# Fitting an antibody to a bacterial tetratricopeptide repeat-containing protein

The surface this antibody covers is a patch of helices and a short loop on a bacterial tetratricopeptide repeat-containing protein. It mixes hydrophobic, polar and acidic side chains.

Target sequence: MHERLQAALDALAQGDWQGAHDIAQDDPSPEGAWMHAHLHRLEGDEGNAAYWYRRAGRDPFPGTPEEEAAALREATGGGI

Starting antibody Fv: VH: QVQLVQSGAEVKKPGSSVKVSCKASGYSFSIFLISWVRQAPGQGLEWMGRIVPLYDTANYAQKFQGRVTITADKSTSTAYMELSSLRSEDTAVYYCARERRAPTSGSYLDYWGQGTTVTVSS VL: QSVLTQPPSASGTPGQRVTISCSGSSSLMGRSSINWYQQLPGTAPKLLIYDNNKRARGVPDRFSGSKSGTSASLAISGLQSEDEADYYCAALDSSLLAWVFGGGIKLTVL

This is the structural model for those sequences.
């Protein structure tokens, strides 16, 4: 369980992109990099998103942003 | 291209409610936020609240807390703002605007709807 | 509660350079980027400047923005009659996740 990355998702749900970004930026894990990619996807920065997907060891997420948020919640231990 | 098209003008009595729609097109609706801003005749711009469509969560200016409800329907790419317990002071043009972020540049309202005039009179 | 302050009006003549100001607390100005919005009579606001000094798409080079300390400025060079409008500075207060608009400044072109 990644308590800090759960907090990043909570911040994002409140519209606090900067708060979520700050948390993801400081997390060196593959899940942190994936979270970081998701944030850049949400702002429409495809180049930065691609960079962070590579850092996560992943291809760009094939589903919708909603599906990706749910997948991230599950992968970081939130699951609901 | 990006468009925000709002519902038509409304005339309301004090004590009633109004619900204004904002239909978005030309972009992925869930990626960006929608803010609501109003402008009373001869007055400046006043922010009311915003919604994060991806999470269906809204936050409101303190002045409107308890009277305003902002929602989104992702299936129709439409945001809604409902203002209850209307008073004559609520007579204004109501705008929706798309809120964008970039990594180093903060937030800004890059596309605006055409505005919806709400008149509250007896 | 966060506040952005603008003078109520300004004026200039065609061809001149005018500067429109906006101020706020050191706390707000230090944490937030300043945007500028133009509102022509009877129309919706339009984004001119974001992130203090970046021009939105389609905005002419004669519009420029800056921020220093507790003050932000919109400069309009080569003033034209169609620049007659209301101008608003704005910021997202990140501590409240709430937008703040200045009171607006009416620019008259004489």
């Amino acid at each position: 369980m990644h308590e800090r990355l759960q907090a990043a998702l909570d911040a994002l749900a409140q519209g606090d992109w900067q708060g979520a970004h700050d948390i993801a930026q400081d997390d060196p894990s593959p899940e942190g990099a994936w979270m970081h990619a998701h944030l850049h996807r949400l702002e429409g920065d495809e180049g930065n998103a691609a960079y962070w997907y590579r850092r996560a060891g992943r291809d760009p997420f094939p589903g919708t942003p909603e599906e990706e948020a749910a997948a991230l919640r599950e992968a970081t231990g939130g699951g609901i | 291209q990006v468009q925000l098209v709002q519902s038509g003008a409304e005339v309301k009595k004090p004590g009633s409610s109004v619900k204004v729609s904002c239909k978005a097109s030309g972009y992925s609706f869930s990626i960006f936020l929608i803010s609501w801003v109003r402008q009373a005749p001869g007055q400046g711009l006043e922010w009311m609240g915003r919604i994060v469509p991806l999470y269906d969560t809204a936050n409101y200016a303190q002045k409107f807390q308890g009277r305003v409800t902002i929602t989104a329907d992702k299936s129709t790419s439409t945001a809604y703002m409902e203002l209850s317990s209307l008073r004559s002071e609520d007579t204004a043009v109501y705008y929706c605007a798309r809120e964008r972020r970039a990594p180093t540049s903060g937030s800004y309202l890059d596309y605006w709807g055409q505005g919806t005039t709400v008149t509250v009179s007896s | 509660q966060s506040v952005l302050t603008q003078p109520p009006s300004a004026s200039g003549t065609p061809g001149q350079r005018v500067t429109i100001s906006c101020s706020g607390s050191s706390s707000l100005m230090g944490r937030s980027s300043i945007n500028w919005y133009q509102q022509l009579p009877g129309t919706a606001p339009k984004l001119l400047i974001y992130d203090n000094n970046k021009r939105a798409r389609g905005v002419p080079d004669r519009f420029s923005g800056s921020k220093s300390g507790t003050s932000a400025s919109l400069a309009i060079s080569g003033l034209q009659s169609e620049d007659e409008a209301d101008y608003y500075c704005a910021a997202l207060d990140s501590s409240l996740l709430a937008w703040v608009f200045g009171g607006g400044i009416k620019l008259t072109v004489l």

Every structure and binding effect here comes from computation, and none from measurement. Binder residues carry HC (heavy chain) or LC (light chain) and are numbered sequentially along each chain; unprefixed residues are the target's. Each candidate is made from, and compared with, the best design so far, called the parent.

## Candidate 1

The starting design has no reliable pose, so its contacts are unknown. What happens on changing HC leucine 54 to arginine, HC threonine 57 to histidine and HC arginine 100 to histidine?

Result: A predicted loss. The pose stays uncertain, leaving no contacts to explain it.

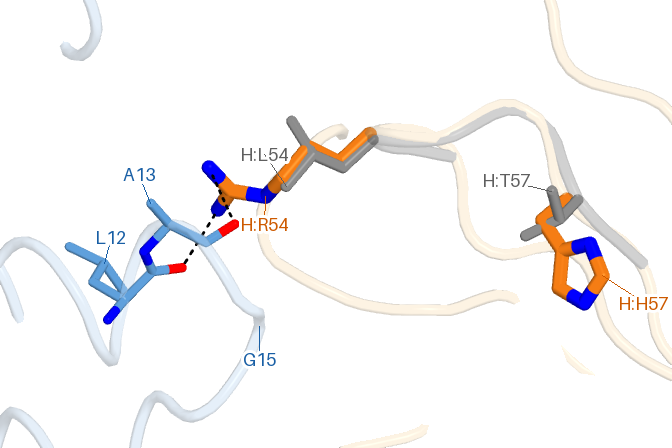
HC leucine 54 to arginine and HC threonine 57 to histidine near Leu12, Ala13 and Gly15, with the parent overlaid on the new pose (old side chains gray, new orange, target blue). Only one of the repeated predictions is pictured each time, with dashes for its possible hydrogen bonds; the text follows the consensus of the predictions, so the two can differ.

## Candidate 2

From the same parent, what about HC leucine 54 to tyrosine, HC alanine 102 to histidine and HC proline 103 to arginine?

Result: This too is a predicted loss, with no dependable structure to interpret.

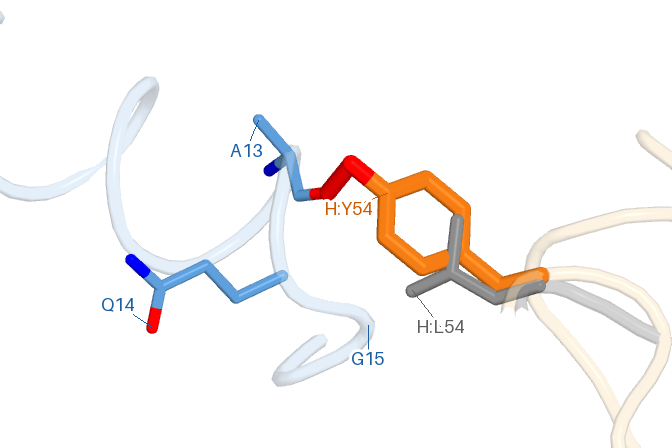
HC leucine 54 to tyrosine near Ala13, Gln14 and Gly15, with the parent overlaid on the new pose.

## Candidate 3

How do two conservative replacements fare, HC arginine 50 to lysine and HC tyrosine 55 to phenylalanine?

Result: Predicted binding is about unchanged, and the parent stays. A pose does emerge, with HC Phe55 against Leu12, Ala13 and Ala69, and HC Lys50 grazing Gln14 and Gly15.

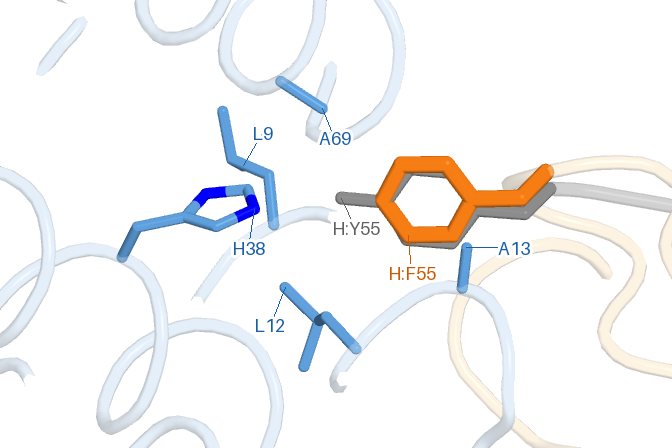
HC tyrosine 55 to phenylalanine near Leu12, Ala13 and Ala69.

## Candidate 4

What does HC valine 52 to arginine do alone?

Result: It brings a predicted loss. A long, charged side chain may fit poorly here, though no trustworthy pose confirms this.

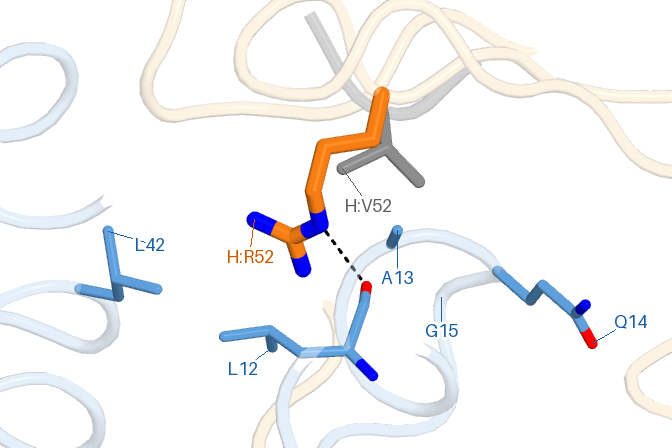
HC valine 52 to arginine near Leu12, Gly15 and Leu42.

## Candidate 5

And the same charge in another loop, HC isoleucine 31 to arginine?

Result: The prediction hardly moves and the pose remains unresolved, so the parent is kept.

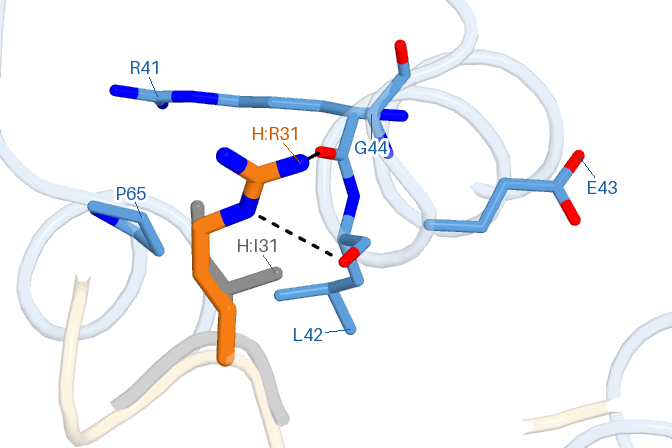
HC isoleucine 31 to arginine near Leu42, Glu43 and Pro65.

## Candidate 6

On the other chain, what follows from LC serine 94 to arginine?

Result: A predicted gain makes this the new parent. LC Arg94 rests against Gln18 and forms a salt bridge with Asp22, a charge pair that probably helps anchor the antibody.

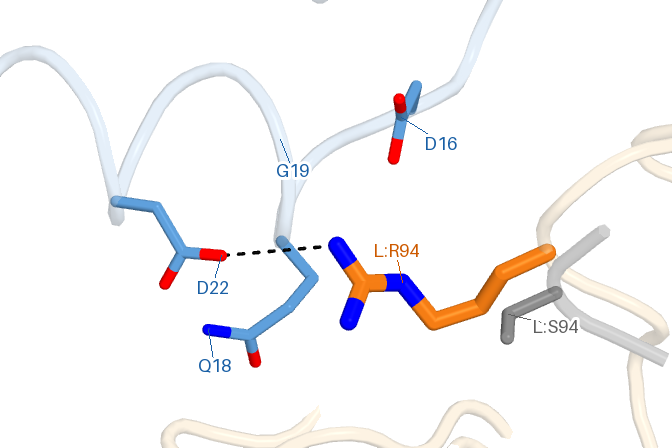
LC serine 94 to arginine near Gln18 and Asp22.

## Candidate 7

HC Arg101 lies against Trp17, and HC Pro103 against Glu43. What comes of HC arginine 101 to asparagine with HC proline 103 to serine?

Result: The pair gives a predicted gain and is carried forward. HC Asn101 still meets Trp17, while HC Ser103 touches His21 and makes backbone and side-chain hydrogen bonds with Glu43. Serine offers donors that proline lacks, a plausible reason, though neither replacement is isolated. HC Leu33 and HC Val52 also reach Trp17.

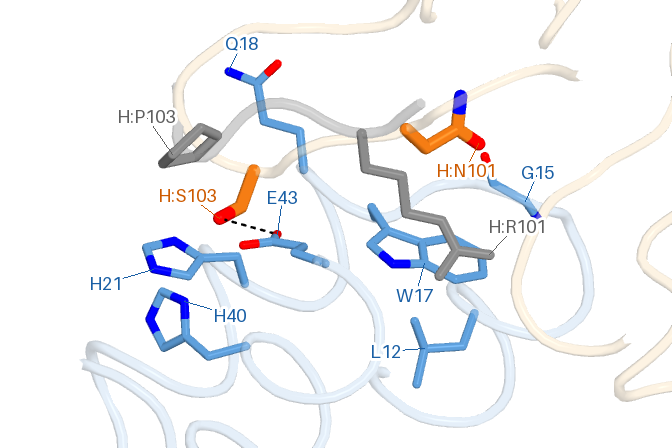
HC proline 103 to serine and HC arginine 101 to asparagine near Trp17, His21 and Glu43.

## Candidate 8

LC Arg94 contacts Gln18 and Asp22. With the heavy chain now altered, what is the effect of returning LC arginine 94 to serine?

Result: The predicted loss is large. Serine holds no stable contact, suggesting that arginine's reach and charge still matter.

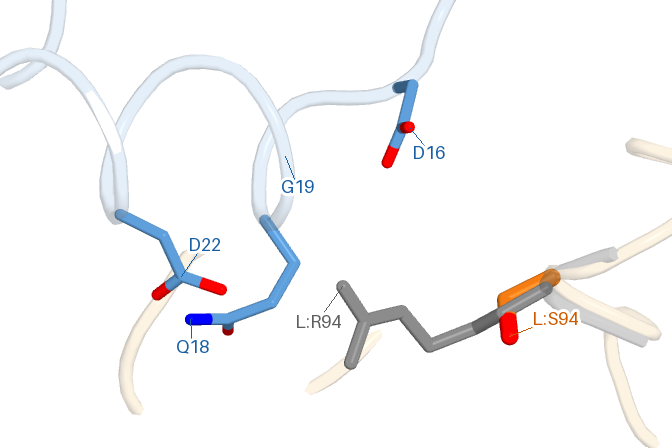
LC arginine 94 to serine near Gln18 and Asp22.

## Candidate 9

HC Ile31 touches Leu42 and Pro65, HC Val52 touches Trp17, and HC Tyr55 covers Leu12, Ala13 and Ala69. What if we change HC isoleucine 31 to proline, HC valine 52 to isoleucine and HC tyrosine 55 to valine?

Result: A large predicted loss follows, and the pose becomes unreliable. All three newcomers are nonpolar, so shape may matter as well as hydrophobicity.

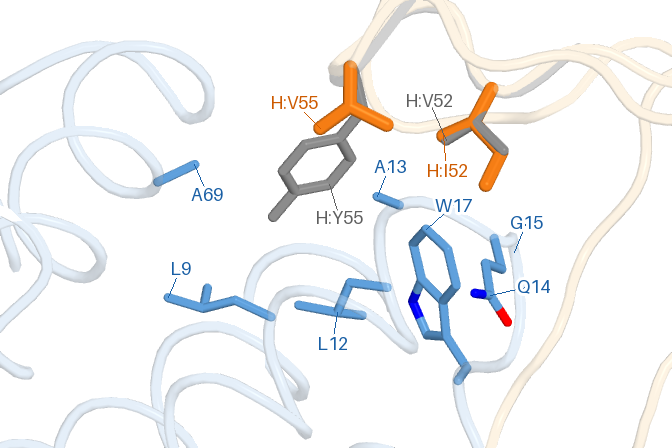
HC valine 52 to isoleucine and HC tyrosine 55 to valine, overlaid on the parent's pose near Leu12, Trp17 and Ala69.

## Candidate 10

HC Ser30 hydrogen-bonds to Glu66, HC Asn101 touches Trp17, and HC Ser103 meets His21 and Glu43. How do HC serine 30 to arginine, HC asparagine 101 to histidine and HC serine 103 to lysine fare?

Result: They produce a predicted loss, although HC Arg30 forms a salt bridge with Glu66 and HC His101 hydrogen-bonds to Gln18. HC Lys103 lacks serine's side-chain bond to Glu43, and HC Leu33 and HC Val52 leave Trp17, which may outweigh the additions.

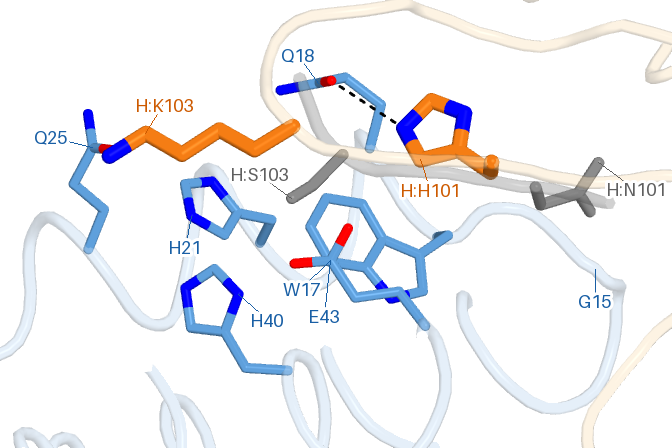
HC serine 103 to lysine and HC asparagine 101 to histidine near Trp17, Gln18 and Glu43.

## Candidate 11

HC Val52 sits against Trp17. What happens with HC valine 52 to tyrosine?

Result: This is a predicted gain, and the tyrosine is kept. It lies on Gly15, whose lack of a side chain plausibly lets a flat ring approach. Wider shifts may contribute: HC Lys74 pairs with Glu66, HC Asn101 bonds to the Gly15 backbone, and HC Ala102 meets Trp17 as HC Leu33 and HC Asn101 leave it.

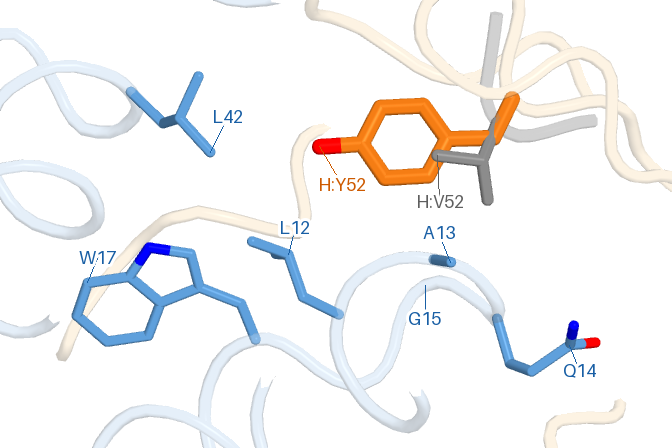
HC valine 52 to tyrosine near Leu12, Gly15 and Trp17.

## Candidate 12

HC Leu33 now only brushes Gly15. Does HC leucine 33 to isoleucine matter?

Result: Predicted binding stays about level, and leucine remains. Isoleucine also just brushes Gly15, while a new hydrogen bond from HC Thr104 to Glu43 may offset one lost between HC Asn101 and Gly15.

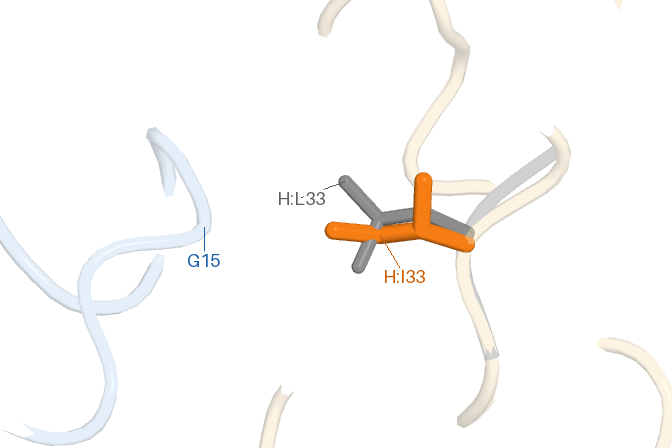
HC leucine 33 to isoleucine beside Gly15.

## Candidate 13

HC Asn101 bonds to Gly15, HC Ala102 touches Trp17, Leu42 and Glu43, and HC Thr104 meets Trp17 and Glu43. What about HC asparagine 101 to tryptophan, HC alanine 102 to serine and HC threonine 104 to arginine?

Result: With a predicted gain, all three enter the parent. HC Trp101 spreads across Trp17, Gln18, His21 and Glu43 and hydrogen-bonds to Gln18. HC Ser102 merely grazes Glu43, as HC Arg104 does Asn48, so the broad indole ring is a likely, but unproven, explanation.

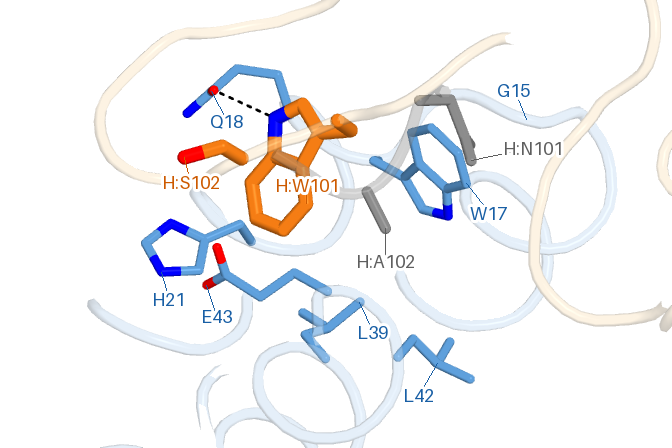
HC asparagine 101 to tryptophan and HC alanine 102 to serine near Trp17, Gln18, His21 and Glu43.

## Candidate 14

HC Ser103 engages His21 and Glu43, while LC Leu97 rests on Gln14 and Asp16. What follows from HC serine 103 to asparagine with LC leucine 97 to tyrosine?

Result: A large predicted loss. LC Tyr97 keeps the same partners, but HC Asn103 retains only the backbone bond with Glu43, and HC Arg50 releases Gly15. These changes may outweigh new contacts elsewhere.

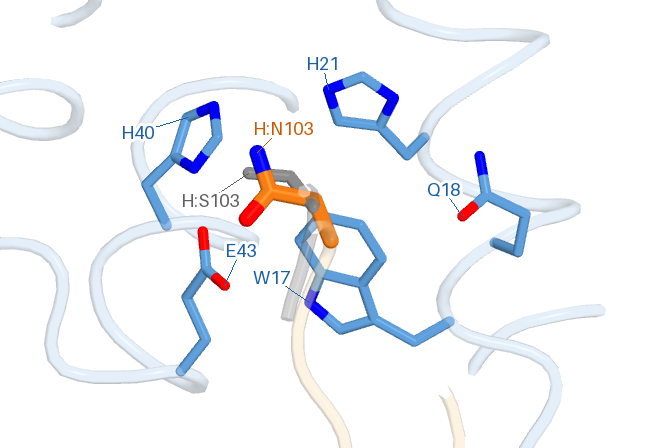
HC serine 103 to asparagine near Trp17, His21 and Glu43.

## Candidate 15

HC Trp101 covers the patch around Trp17, LC Arg94 pairs with Asp22, and LC Leu97 touches Gln14 and Asp16. How do HC tryptophan 101 to arginine, LC arginine 94 to lysine and LC leucine 97 to isoleucine fare?

Result: Together they cause a large predicted loss, probably because all three sites lose contact. HC Arg101 reaches only Trp17, LC Ile97 skims Gln14, and LC Lys94 finds no steady partner despite its charge.

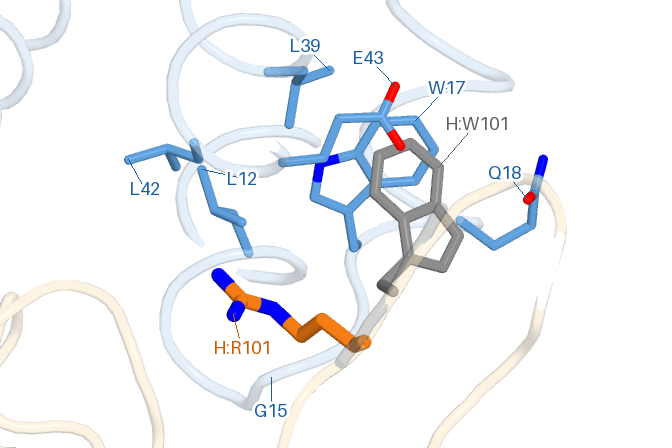
HC tryptophan 101 to arginine near Trp17, Gln18 and Glu43.

## Candidate 16

HC Ile31 touches Leu42 and Pro65, and HC Trp101 spans Trp17, Gln18, His21 and Glu43. What if HC isoleucine 31 to leucine accompanies HC tryptophan 101 to arginine?

Result: Again the predicted loss is large. HC Leu31 keeps only Pro65 and HC Arg101 only Trp17, while HC Leu33 and HC Tyr52 slip off Trp17. Thinner packing is the likely cost.

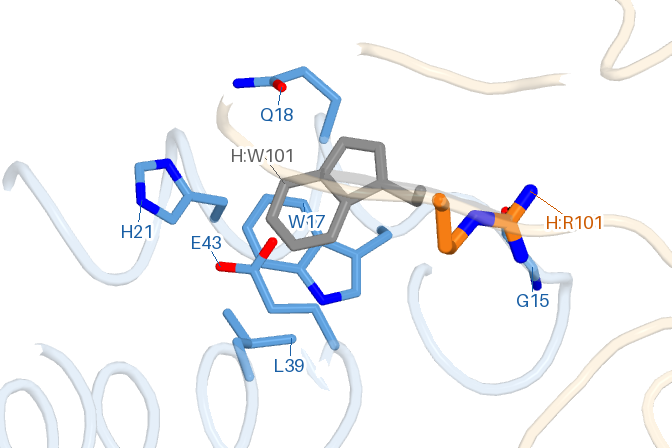
HC tryptophan 101 to arginine near Trp17, His21 and Glu43.

## Candidate 17

HC Ser30 bonds to Glu66, HC Leu33 meets Gly15 and Trp17, and HC Leu54 lies against Leu42, Pro65 and Glu66. What comes of HC serine 30 to asparagine, HC leucine 33 to phenylalanine and HC leucine 54 to asparagine?

Result: The candidate shows a large predicted loss and cannot be placed reliably. Crowding by phenylalanine or a polar amide on a hydrophobic patch could be responsible, but both are guesses.

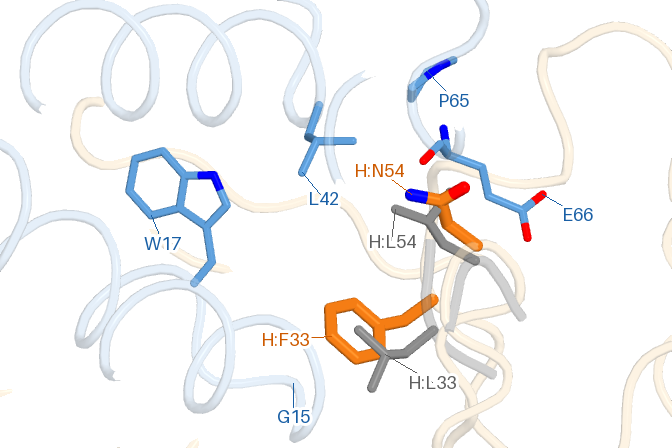
HC leucine 54 to asparagine and HC leucine 33 to phenylalanine near Trp17, Leu42 and Pro65.

## Candidate 18

HC Tyr55 covers Leu12, Ala13 and Ala69, and HC Ser103 meets His21 and Glu43. What happens with HC tyrosine 55 to valine and HC serine 103 to arginine?

Result: A large predicted loss, even though HC Arg103 forms a salt bridge with Asp45. The side-chain bond to Glu43 disappears, HC Val55 reaches only Ala13, and HC Trp101 loses its His21 contact and Gln18 hydrogen bond. The new charge pair apparently cannot compensate.

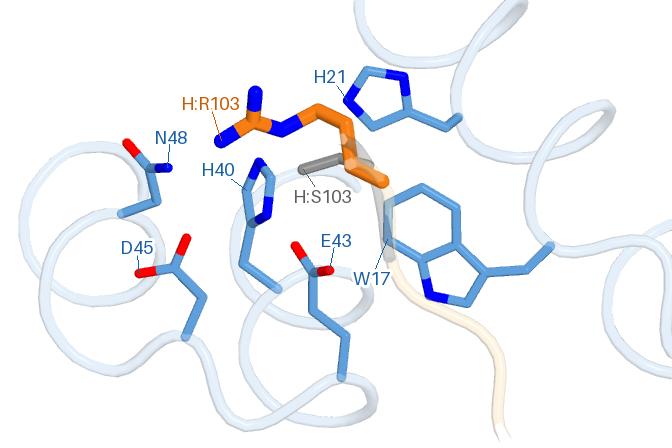
HC serine 103 to arginine near Trp17, His40, Glu43 and Asp45.

## What the predictions favor

Candidate 13 is the best overall, a large predicted gain over the start, with a confidently modelled interface. It carries HC Tyr52, HC Trp101, HC Ser102, HC Ser103, HC Arg104 and LC Arg94.

Final sequence: VH: QVQLVQSGAEVKKPGSSVKVSCKASGYSFSIFLISWVRQAPGQGLEWMGRIYPLYDTANYAQKFQGRVTITADKSTSTAYMELSSLRSEDTAVYYCARERWSSRSGSYLDYWGQGTTVTVSS VL: QSVLTQPPSASGTPGQRVTISCSGSSSLMGRSSINWYQQLPGTAPKLLIYDNNKRARGVPDRFSGSKSGTSASLAISGLQSEDEADYYCAALDRSLLAWVFGGGIKLTVL

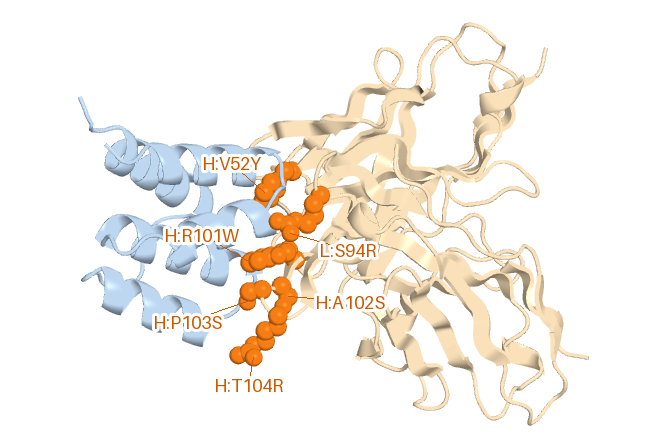
The final complex, with the target pale blue, the binder pale orange and side chains that differ from the start as orange spheres.

The predictions favor aromatic rings around Gly15 and Trp17, supplied by HC Tyr52 and HC Trp101, an arginine at LC 94 to reach Asp22, and a small hydrogen-bond donor at HC 103 for Glu43. Single replacements support HC Tyr52 and LC Arg94; the other preferences are inferred from combinations.

Around this center, they favor keeping HC Ile31 and HC Leu54 on hydrophobic Leu42 and Pro65, and a ring at HC 55 over Leu12, Ala13 and Ala69. HC Arg50 and HC Thr57 bond to the target's backbone, while HC Ser30 and HC Lys74 engage Glu66.

They disfavor giving up the rings, lengthening HC 103, or adding positive charge simply because the target is acidic. Candidates that gain a salt bridge while giving up both packing and the serine's bond to Glu43 come out behind.